Student: How does a nanobody grip a site made mostly of loops, where greasy side chains lie among charged groups and exposed backbone? The target is an archaeal PRC-barrel domain-containing protein.

Target sequence: MAIFSNEIFGRDVVDSHNEKLGEIRDFVIDKLSGSVTQIVVKLEANLDPGMLPWEYHNGLLNIPIDDVSRISNRIHLRK

Starting nanobody: QVQLVESGGALVQPGGSLRLSCAASGFTLDYGVMRWYRQAPGKEREWVAGINLVYGLIKYEDSVKGRFTISRDDARNTVYLQMNSLKPEDTAVYYCAKSRRYDIDDDVDYWGQGTQVTVSS

Predicted structure:
């Protein structure tokens, strides 16, 4: 199954306990391979980025695509 | 019923060491953040150290970095704070705390009762 990118943006990103971490804002694509390598997630204001394992800049997390377990009406992380 | 019970506080001389324990019941150490705080007489409670229970990420307040070590023992459902090179300014009641998620310090869900650490010459 496939999905268009414009259907994904703004969806909640949740962890394995169904707790919202933020909203997807973008994809990072490797120009050499054309593969999506990361999702860009606007982090919830009440969460501490220093307690998360992902790169953080200006309210945005970079989460490796391999950490995404499935996509529904929300983006589910493996952990 | 979530419960956090601190122990190990004592009177020690400057330069000494203590290990504090925070025994948890009612949840397993597999999600959220555990933090240590301290409160000296007449002062506001301040954050000391934290550990993300999912990813194992650890942060320390600058004044304790290199002297204090947070750790965990999942078999005992316990978080520790090893305090070395203790100074009089480390004198405080030490509290452990649990947050459900990766929340900023002031969103603590559960507090322990505290254990007194006194560093005096």
């Amino acid at each position: 199954m496939a999905i268009f990118s414009n259907e994904i943006f703004g969806r909640d990103v949740v962890d394995s306990h169904n707790e919202k971490l933020g909203e997807i804002r973008d994809f990072v694509i490797d120009k050499l391979s054309g593969s999506v390598t990361q999702i860009v997630v606007k982090l919830e204001a009440n969460l501490d980025p220093g307690m998360l394992p992902w790169e953080y800049h200006n309210g945005l997390l970079n989460i490796p695509i391999d950490d995404v377990s499935r996509i529904s009406n929300r983006i589910h992380l493996r952990k | 019923q979530v419960q956090l019970v601190e122990s190990g506080g004592a009177l020690v001389q400057p330069g000494g060491s203590l290990r504090l324990s925070c025994a948890a019941s009612g949840f397993t150490l597999d999600y959220g953040v555990m933090r240590w705080y301290r409160q000296a007489p007449g002062k506001e409670r301040e954050w000391v150290a934290g550990i993300n229970l999912v990813y194992g990420l650890i942060k320390y307040e600058d004044s304790v970095k290199g002297r204090f070590t947070i750790s965990r023992d999942d078999a005992r459902n316990t978080v520790y704070l090893q305090m070395n090179s203790l100074k009089p300014e480390d004198t405080a009641v030490y509290y452990c705390a649990k947050s459900r998620r990766y929340d900023i310090d002031d969103d603590v869900d559960y507090w322990g009762q505290g254990t007194q650490v006194t560093v005096s010459s």

Tutor: It has to cover the nonpolar surface while offering partners to the polar groups. All the structures and outcomes we discuss are computed predictions, not measurements. Numbering runs sequentially along each chain and follows no antibody scheme.

At the start, the binder's CDR2 loop lies against target Met51, Leu52, Pro53 and Trp54. Binder Tyr31 in CDR1 meets target Asp15 and His17, while CDR3 makes backbone hydrogen bonds with target Asn46 and Asp48.

Student: The first step is the binder replacement Leu57→Val, in CDR2. What happens?

Tutor: It is predicted to be very helpful, and becomes the running best. Leucine rests on target Leu52 and Pro53; valine keeps both and adds Met51. Binder Tyr55 also gains a hydrogen bond to the backbone of target Lys79. The shorter side chain may let the loop sit more snugly.

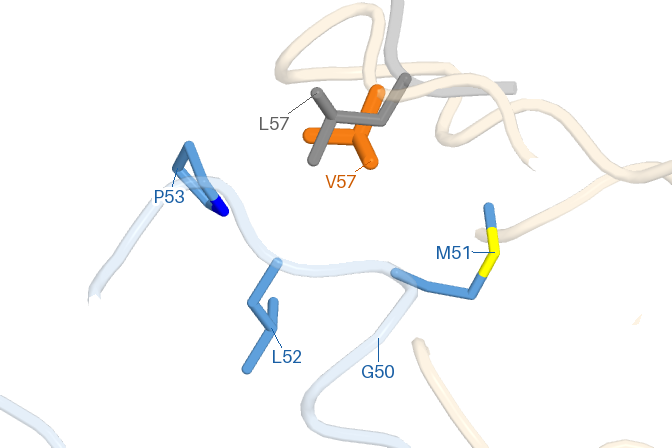
Binder Leu57→Val beside target Met51, Leu52 and Pro53, with the old side chain gray, the new one orange and target residues blue. Dashes in these pictures mark polar contacts in a single prediction; the text counts only contacts that most of the models share.

Student: Building on that, what about Val57→Ile with Asp103→Val in CDR3?

Tutor: The pair is predicted to be harmful and is dropped. Isoleucine touches the same target residues as valine did. Binder position 103 trades a hydrogen bond to target Asn46 for simple packing, perhaps a poor exchange beside a polar amide.

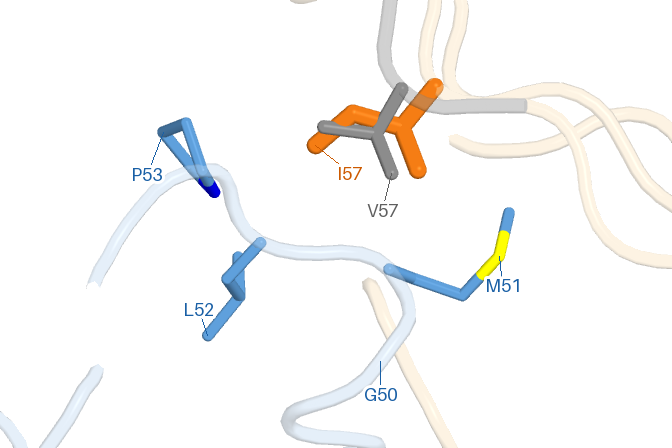
Binder Val57→Ile near target Met51, Leu52 and Pro53.

Student: And Val57→Ile with Asp103→Thr?

Tutor: This is predicted to be harmless but no advance, so the running best stands. Binder Thr103 also packs against target Asn46 without the hydrogen bond. Only position 103 differs from the previous variant, so threonine suits it better than valine does, possibly because a hydroxyl fits the polar surroundings.

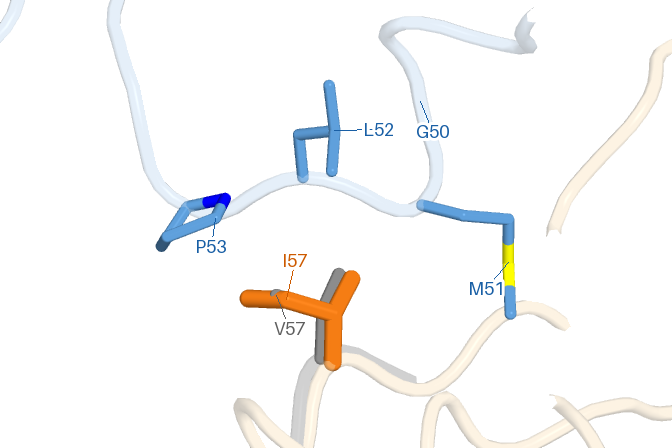
Binder Val57→Ile alongside target Gly50 through Pro53.

Student: Suppose Val54→Ile, in CDR2, accompanies Asp103→Val.

Tutor: That step is predicted to be harmful. Binder Ile54 makes fuller contact with target Lys79, but Val103 loses the hydrogen bond to target Asn46, and binder Arg35 loses its salt bridge to target Asp48. Suspicion falls on Val103 again, though this pair does not isolate it.

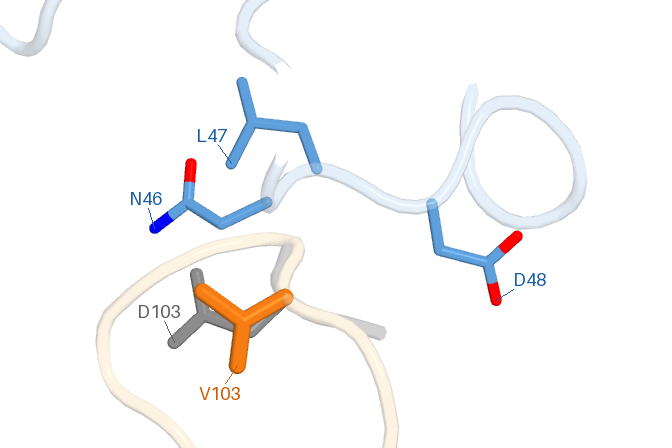
Binder Asp103→Val beside target Asn46, Leu47 and Asp48.

Student: What does Arg101→Lys do in CDR3?

Tutor: It is predicted to be harmful, despite keeping the charge. Arginine forms a salt bridge with target Glu19, whereas lysine only lies against it. Arginine's longer reach and broad guanidinium group probably meet the carboxylate more easily.

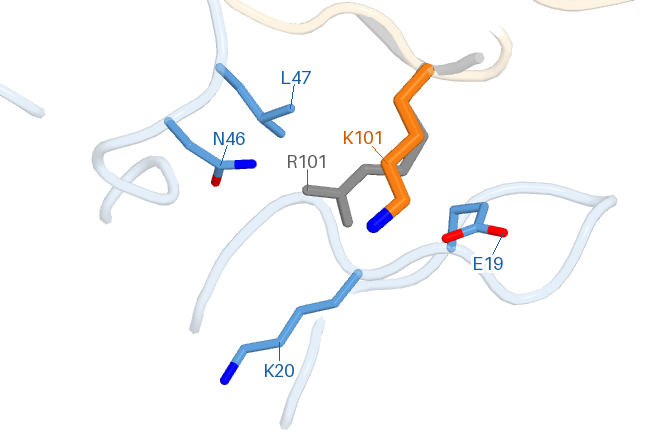
Binder Arg101→Lys with target Glu19, Lys20, Asn46 and Leu47.

Student: How about Val33→Trp in CDR1 with Asn52→Asp in CDR2?

Tutor: Together they are predicted to be very harmful. Both original residues touch target Met51, and binder Asn52 hydrogen bonds to its backbone. The variant has no reliable placement, so any explanation is an inference: tryptophan may be too bulky, and aspartate lacks the amide's hydrogen bond donor.

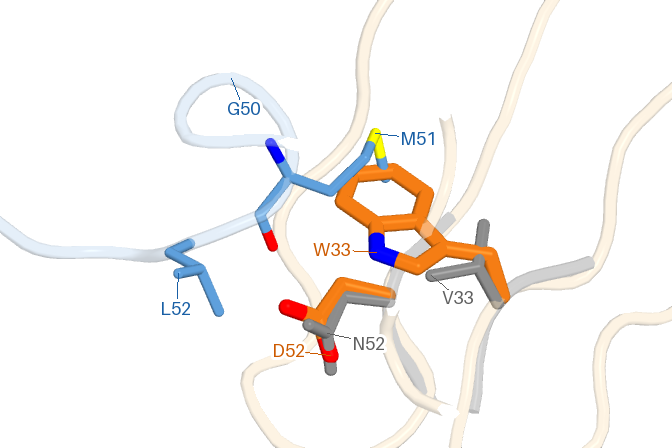
Binder Val33→Trp and Asn52→Asp, overlaid on the earlier pose, near target Gly50, Met51 and Leu52.

Student: And Val57→Trp alone?

Tutor: This replacement is predicted to be very harmful too. Valine fits against target Met51, Leu52 and Pro53, but with tryptophan the binding geometry becomes uncertain. There is probably too little room for an indole ring.

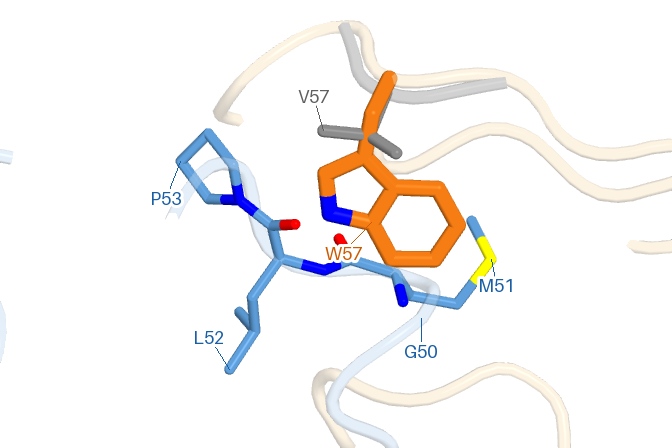
Binder Val57→Trp, superimposed on the earlier pose, beside target Gly50 through Pro53.

Student: What follows from Asp30→Met in CDR1 and Tyr55→Glu in CDR2?

Tutor: The combination is predicted to be very harmful, and yields no trustworthy complex. Binder Asp30 only grazes target His17, while Tyr55 covers target Leu52, Pro53, Trp54 and Lys79. Swapping that ring for a carboxylate seems the likelier cause, although the two effects are not separated.

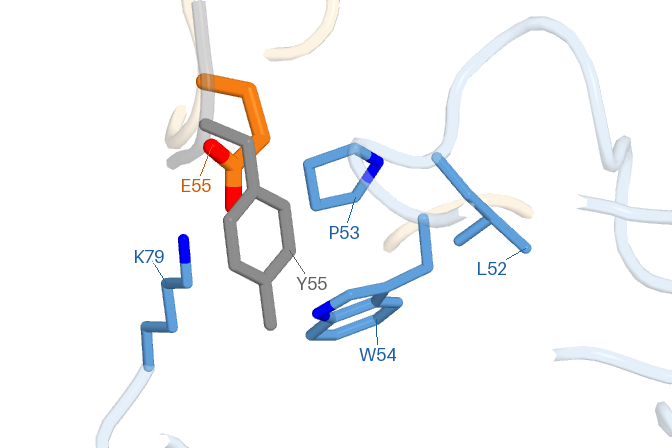
Binder Tyr55→Glu with target Leu52, Pro53, Trp54 and Lys79.

Student: What about Tyr55→Phe?

Tutor: Even this is predicted to be very harmful. Phenylalanine keeps the same packing partners but has no hydroxyl to bond with the backbone of target Lys79. That suggests the site needs the polar tip as well as the ring.

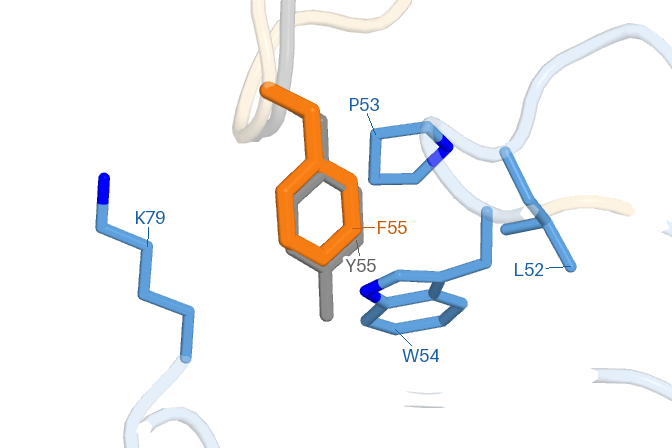
Binder Tyr55→Phe against target Leu52, Pro53, Trp54 and Lys79.

Student: How do Val57→Leu and Arg101→Leu fare together?

Tutor: They are predicted to be harmful. Binder Leu57 misses target Pro53, and Leu101 gives up the salt bridge to target Glu19. The bond from binder Tyr55 to target Lys79 also disappears. Given the earlier steps, either replacement could contribute.

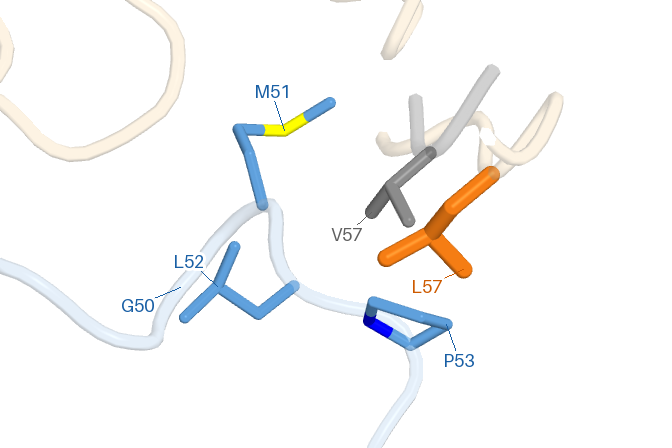
Binder Val57→Leu near target Met51, Leu52 and Pro53.

Student: Consider Tyr102→Val with Asp103→Thr, both in CDR3.

Tutor: This step is predicted to be helpful, and both replacements join Val57 in the running best. Binder Tyr102 touches target Leu21 and Leu52; valine meets target Leu47, Met51 and Leu52 and preserves the backbone bond to Asp48. Binder Thr103 loses the hydrogen bond to target Asn46, while binder Ile104 gains packing there. The loop may settle differently on the nonpolar patch, but neither replacement can take sole credit.

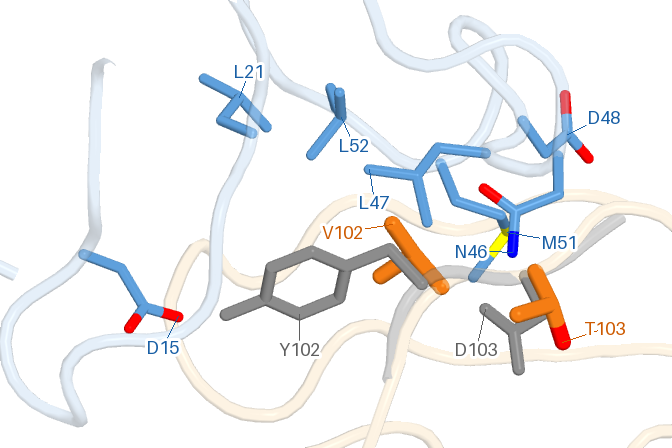
Binder Tyr102→Val and Asp103→Thr among target Leu21, Asn46, Leu47, Asp48, Met51 and Leu52.

Student: From there, what of Tyr31→Gly with Tyr55→Val?

Tutor: Losing both rings is predicted to be very harmful, and the binder can no longer be placed with confidence. Binder Tyr31 had hydrogen bonded to target Asp15 and leaned on His17, while Tyr55 covered target Pro53, Trp54 and Lys79. The smaller residues presumably cannot span those surfaces.

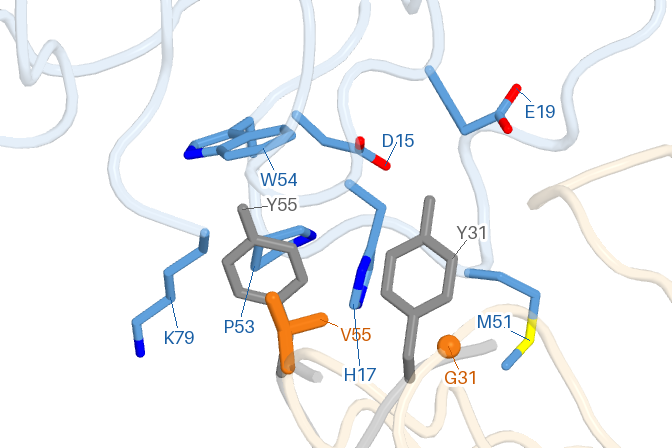
Binder Tyr31→Gly and Tyr55→Val with target Asp15, His17, Pro53, Trp54 and Lys79.

Student: And Ile51→Met with Lys59→Arg, in the binder's CDR2?

Tutor: These are predicted to be harmful. Binder residue 51 hardly reaches the target's Met51 in either form. Arginine keeps lysine's salt bridge to target Asp48 and adds contact with Gly50, so the contacts do not explain the decline.

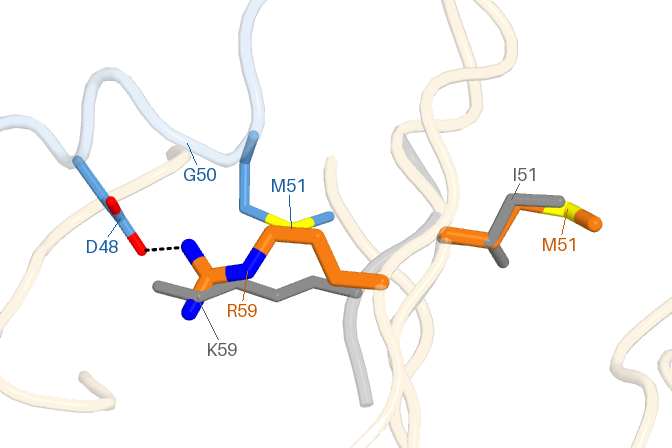
Binder Ile51→Met and Lys59→Arg near target Asp48, Gly50 and Met51.

Student: What happens with Val102→Tyr and Ile104→Gly in CDR3?

Tutor: The pair is predicted to be helpful and is carried into the running best. Tyrosine returns to target Leu21 and Leu52, keeping the backbone bond to Asp48. Glycine gives up isoleucine's packing and its backbone bond to target Asn46. Elsewhere, binder Arg35 regains its salt bridge to target Asp48, and binder Tyr31 and Tyr55 broaden their contacts. Glycine's flexibility might allow this, but its effect is not isolated.

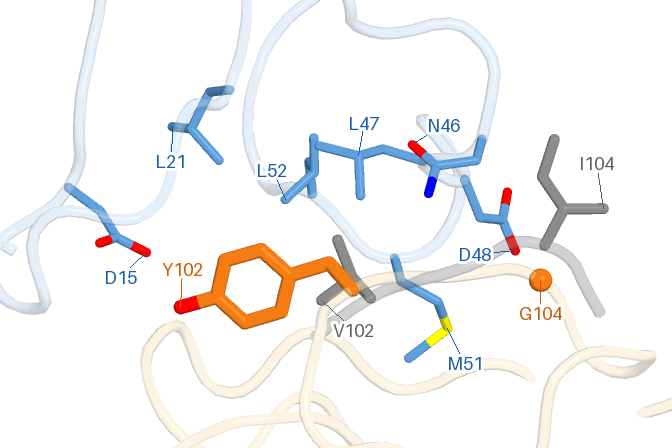
Binder Val102→Tyr and Ile104→Gly among target Leu21, Asn46, Leu47, Asp48 and Leu52.

Student: How about Arg35→Gly in CDR1 with Tyr55→Arg?

Tutor: That is predicted to be very harmful, with no dependable binding arrangement. It removes the side chain paired with target Asp48 and puts a positive charge where tyrosine lay against target Pro53, Trp54 and Lys79. Either could be costly.

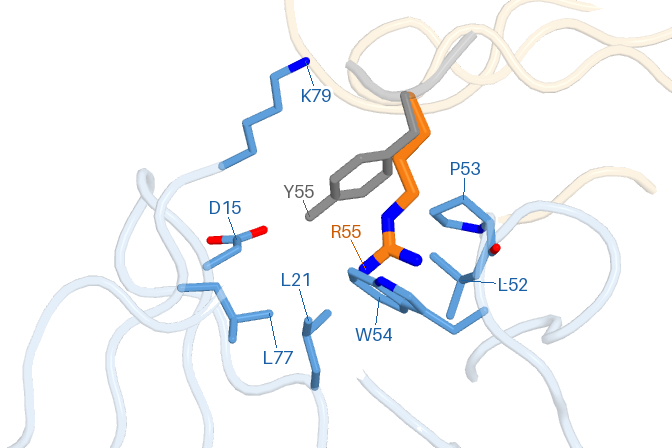
Binder Tyr55→Arg, laid onto the earlier pose, near target Leu52, Pro53, Trp54 and Lys79.

Student: And Thr103→Gln?

Tutor: It is predicted to be harmless, about level with the running best, which keeps threonine. Threonine rests on target Asn46, while glutamine only brushes that loop, and binder Arg101 gains packing on target Glu19 and Leu47. Close contact from position 103 appears dispensable.

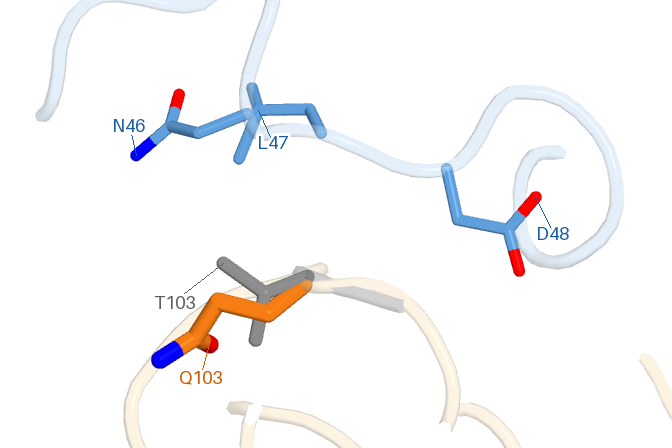
Binder Thr103→Gln beside target Asn46, Leu47 and Asp48.

Student: What do Tyr55→Pro and Gly104→Tyr do?

Tutor: They are predicted to be very harmful, leaving the binder's position uncertain. Proline removes the ring and hydroxyl that meet target Lys79 and its neighbours, and it restricts the backbone. Tyrosine might also crowd target Asn46 and Asp48, which glycine scarcely touched.

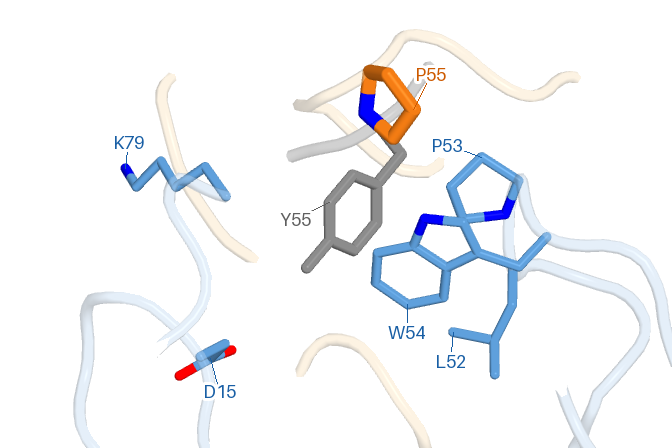
Binder Tyr55→Pro with target Leu52, Pro53, Trp54 and Lys79.

Student: What about Lys59→Ser?

Tutor: This replacement is predicted to be very harmful. Lysine lies along target Gly50 and Met51, which serine hardly reaches. Binder Tyr55 also loses contact with target Leu52, as does binder Thr103 with target Asn46. Lysine's salt bridge to target Asp48 comes and goes between models, so its long hydrocarbon stem may be what matters here.

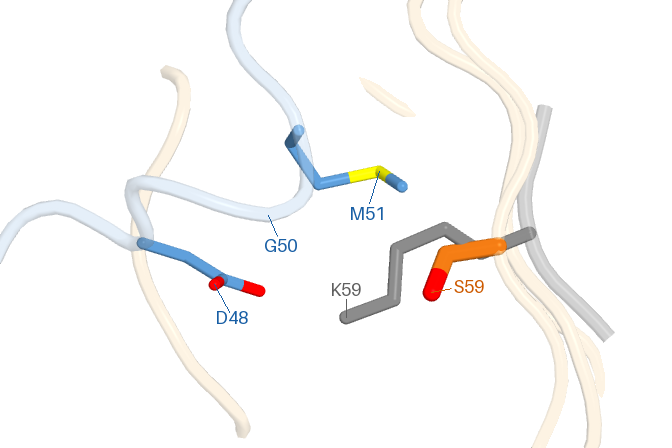
Binder Lys59→Ser beside target Asp48, Gly50 and Met51.

Student: Which design ranks highest overall?

Tutor: The one that differs from the start by Leu57→Val, Asp103→Thr and Ile104→Gly. It is predicted to bind far better than the start, and its interface is modelled with confidence.

Final sequence: QVQLVESGGALVQPGGSLRLSCAASGFTLDYGVMRWYRQAPGKEREWVAGINLVYGVIKYEDSVKGRFTISRDDARNTVYLQMNSLKPEDTAVYYCAKSRRYTGDDDVDYWGQGTQVTVSS

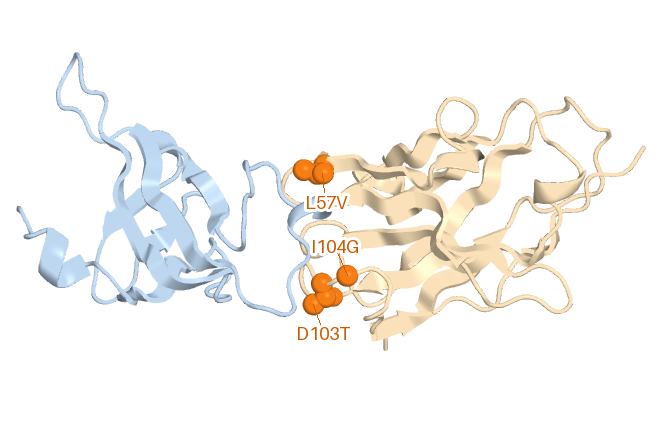
The whole final complex, with the target pale blue, the binder pale orange and side chains that differ from the start as orange spheres.

Student: So what does this target want from a binder?

Tutor: The predictions favor a close fit of CDR2 to the target stretch from Gly50 to Trp54. On the binder, that means a compact valine at 57, a tyrosine with its hydroxyl at 55 and a long lysine at 59. In CDR3, they favor arginine at 101, facing target Glu19. Single replacements support all four choices.

The evidence is less direct for binder Tyr31 at target Asp15, binder Val33 and Asn52 at target Met51, and binder Arg35 at target Asp48, since these change only in pairs. Binder position 102 keeps its backbone bond with either tyrosine or valine, 103 accepts a neutral polar residue, and 104 can be glycine.

The predictions argue against bulk at binder position 57, a short serine at 59, valine at 103, and giving up either Tyr55 or Arg101, even for a close chemical relative.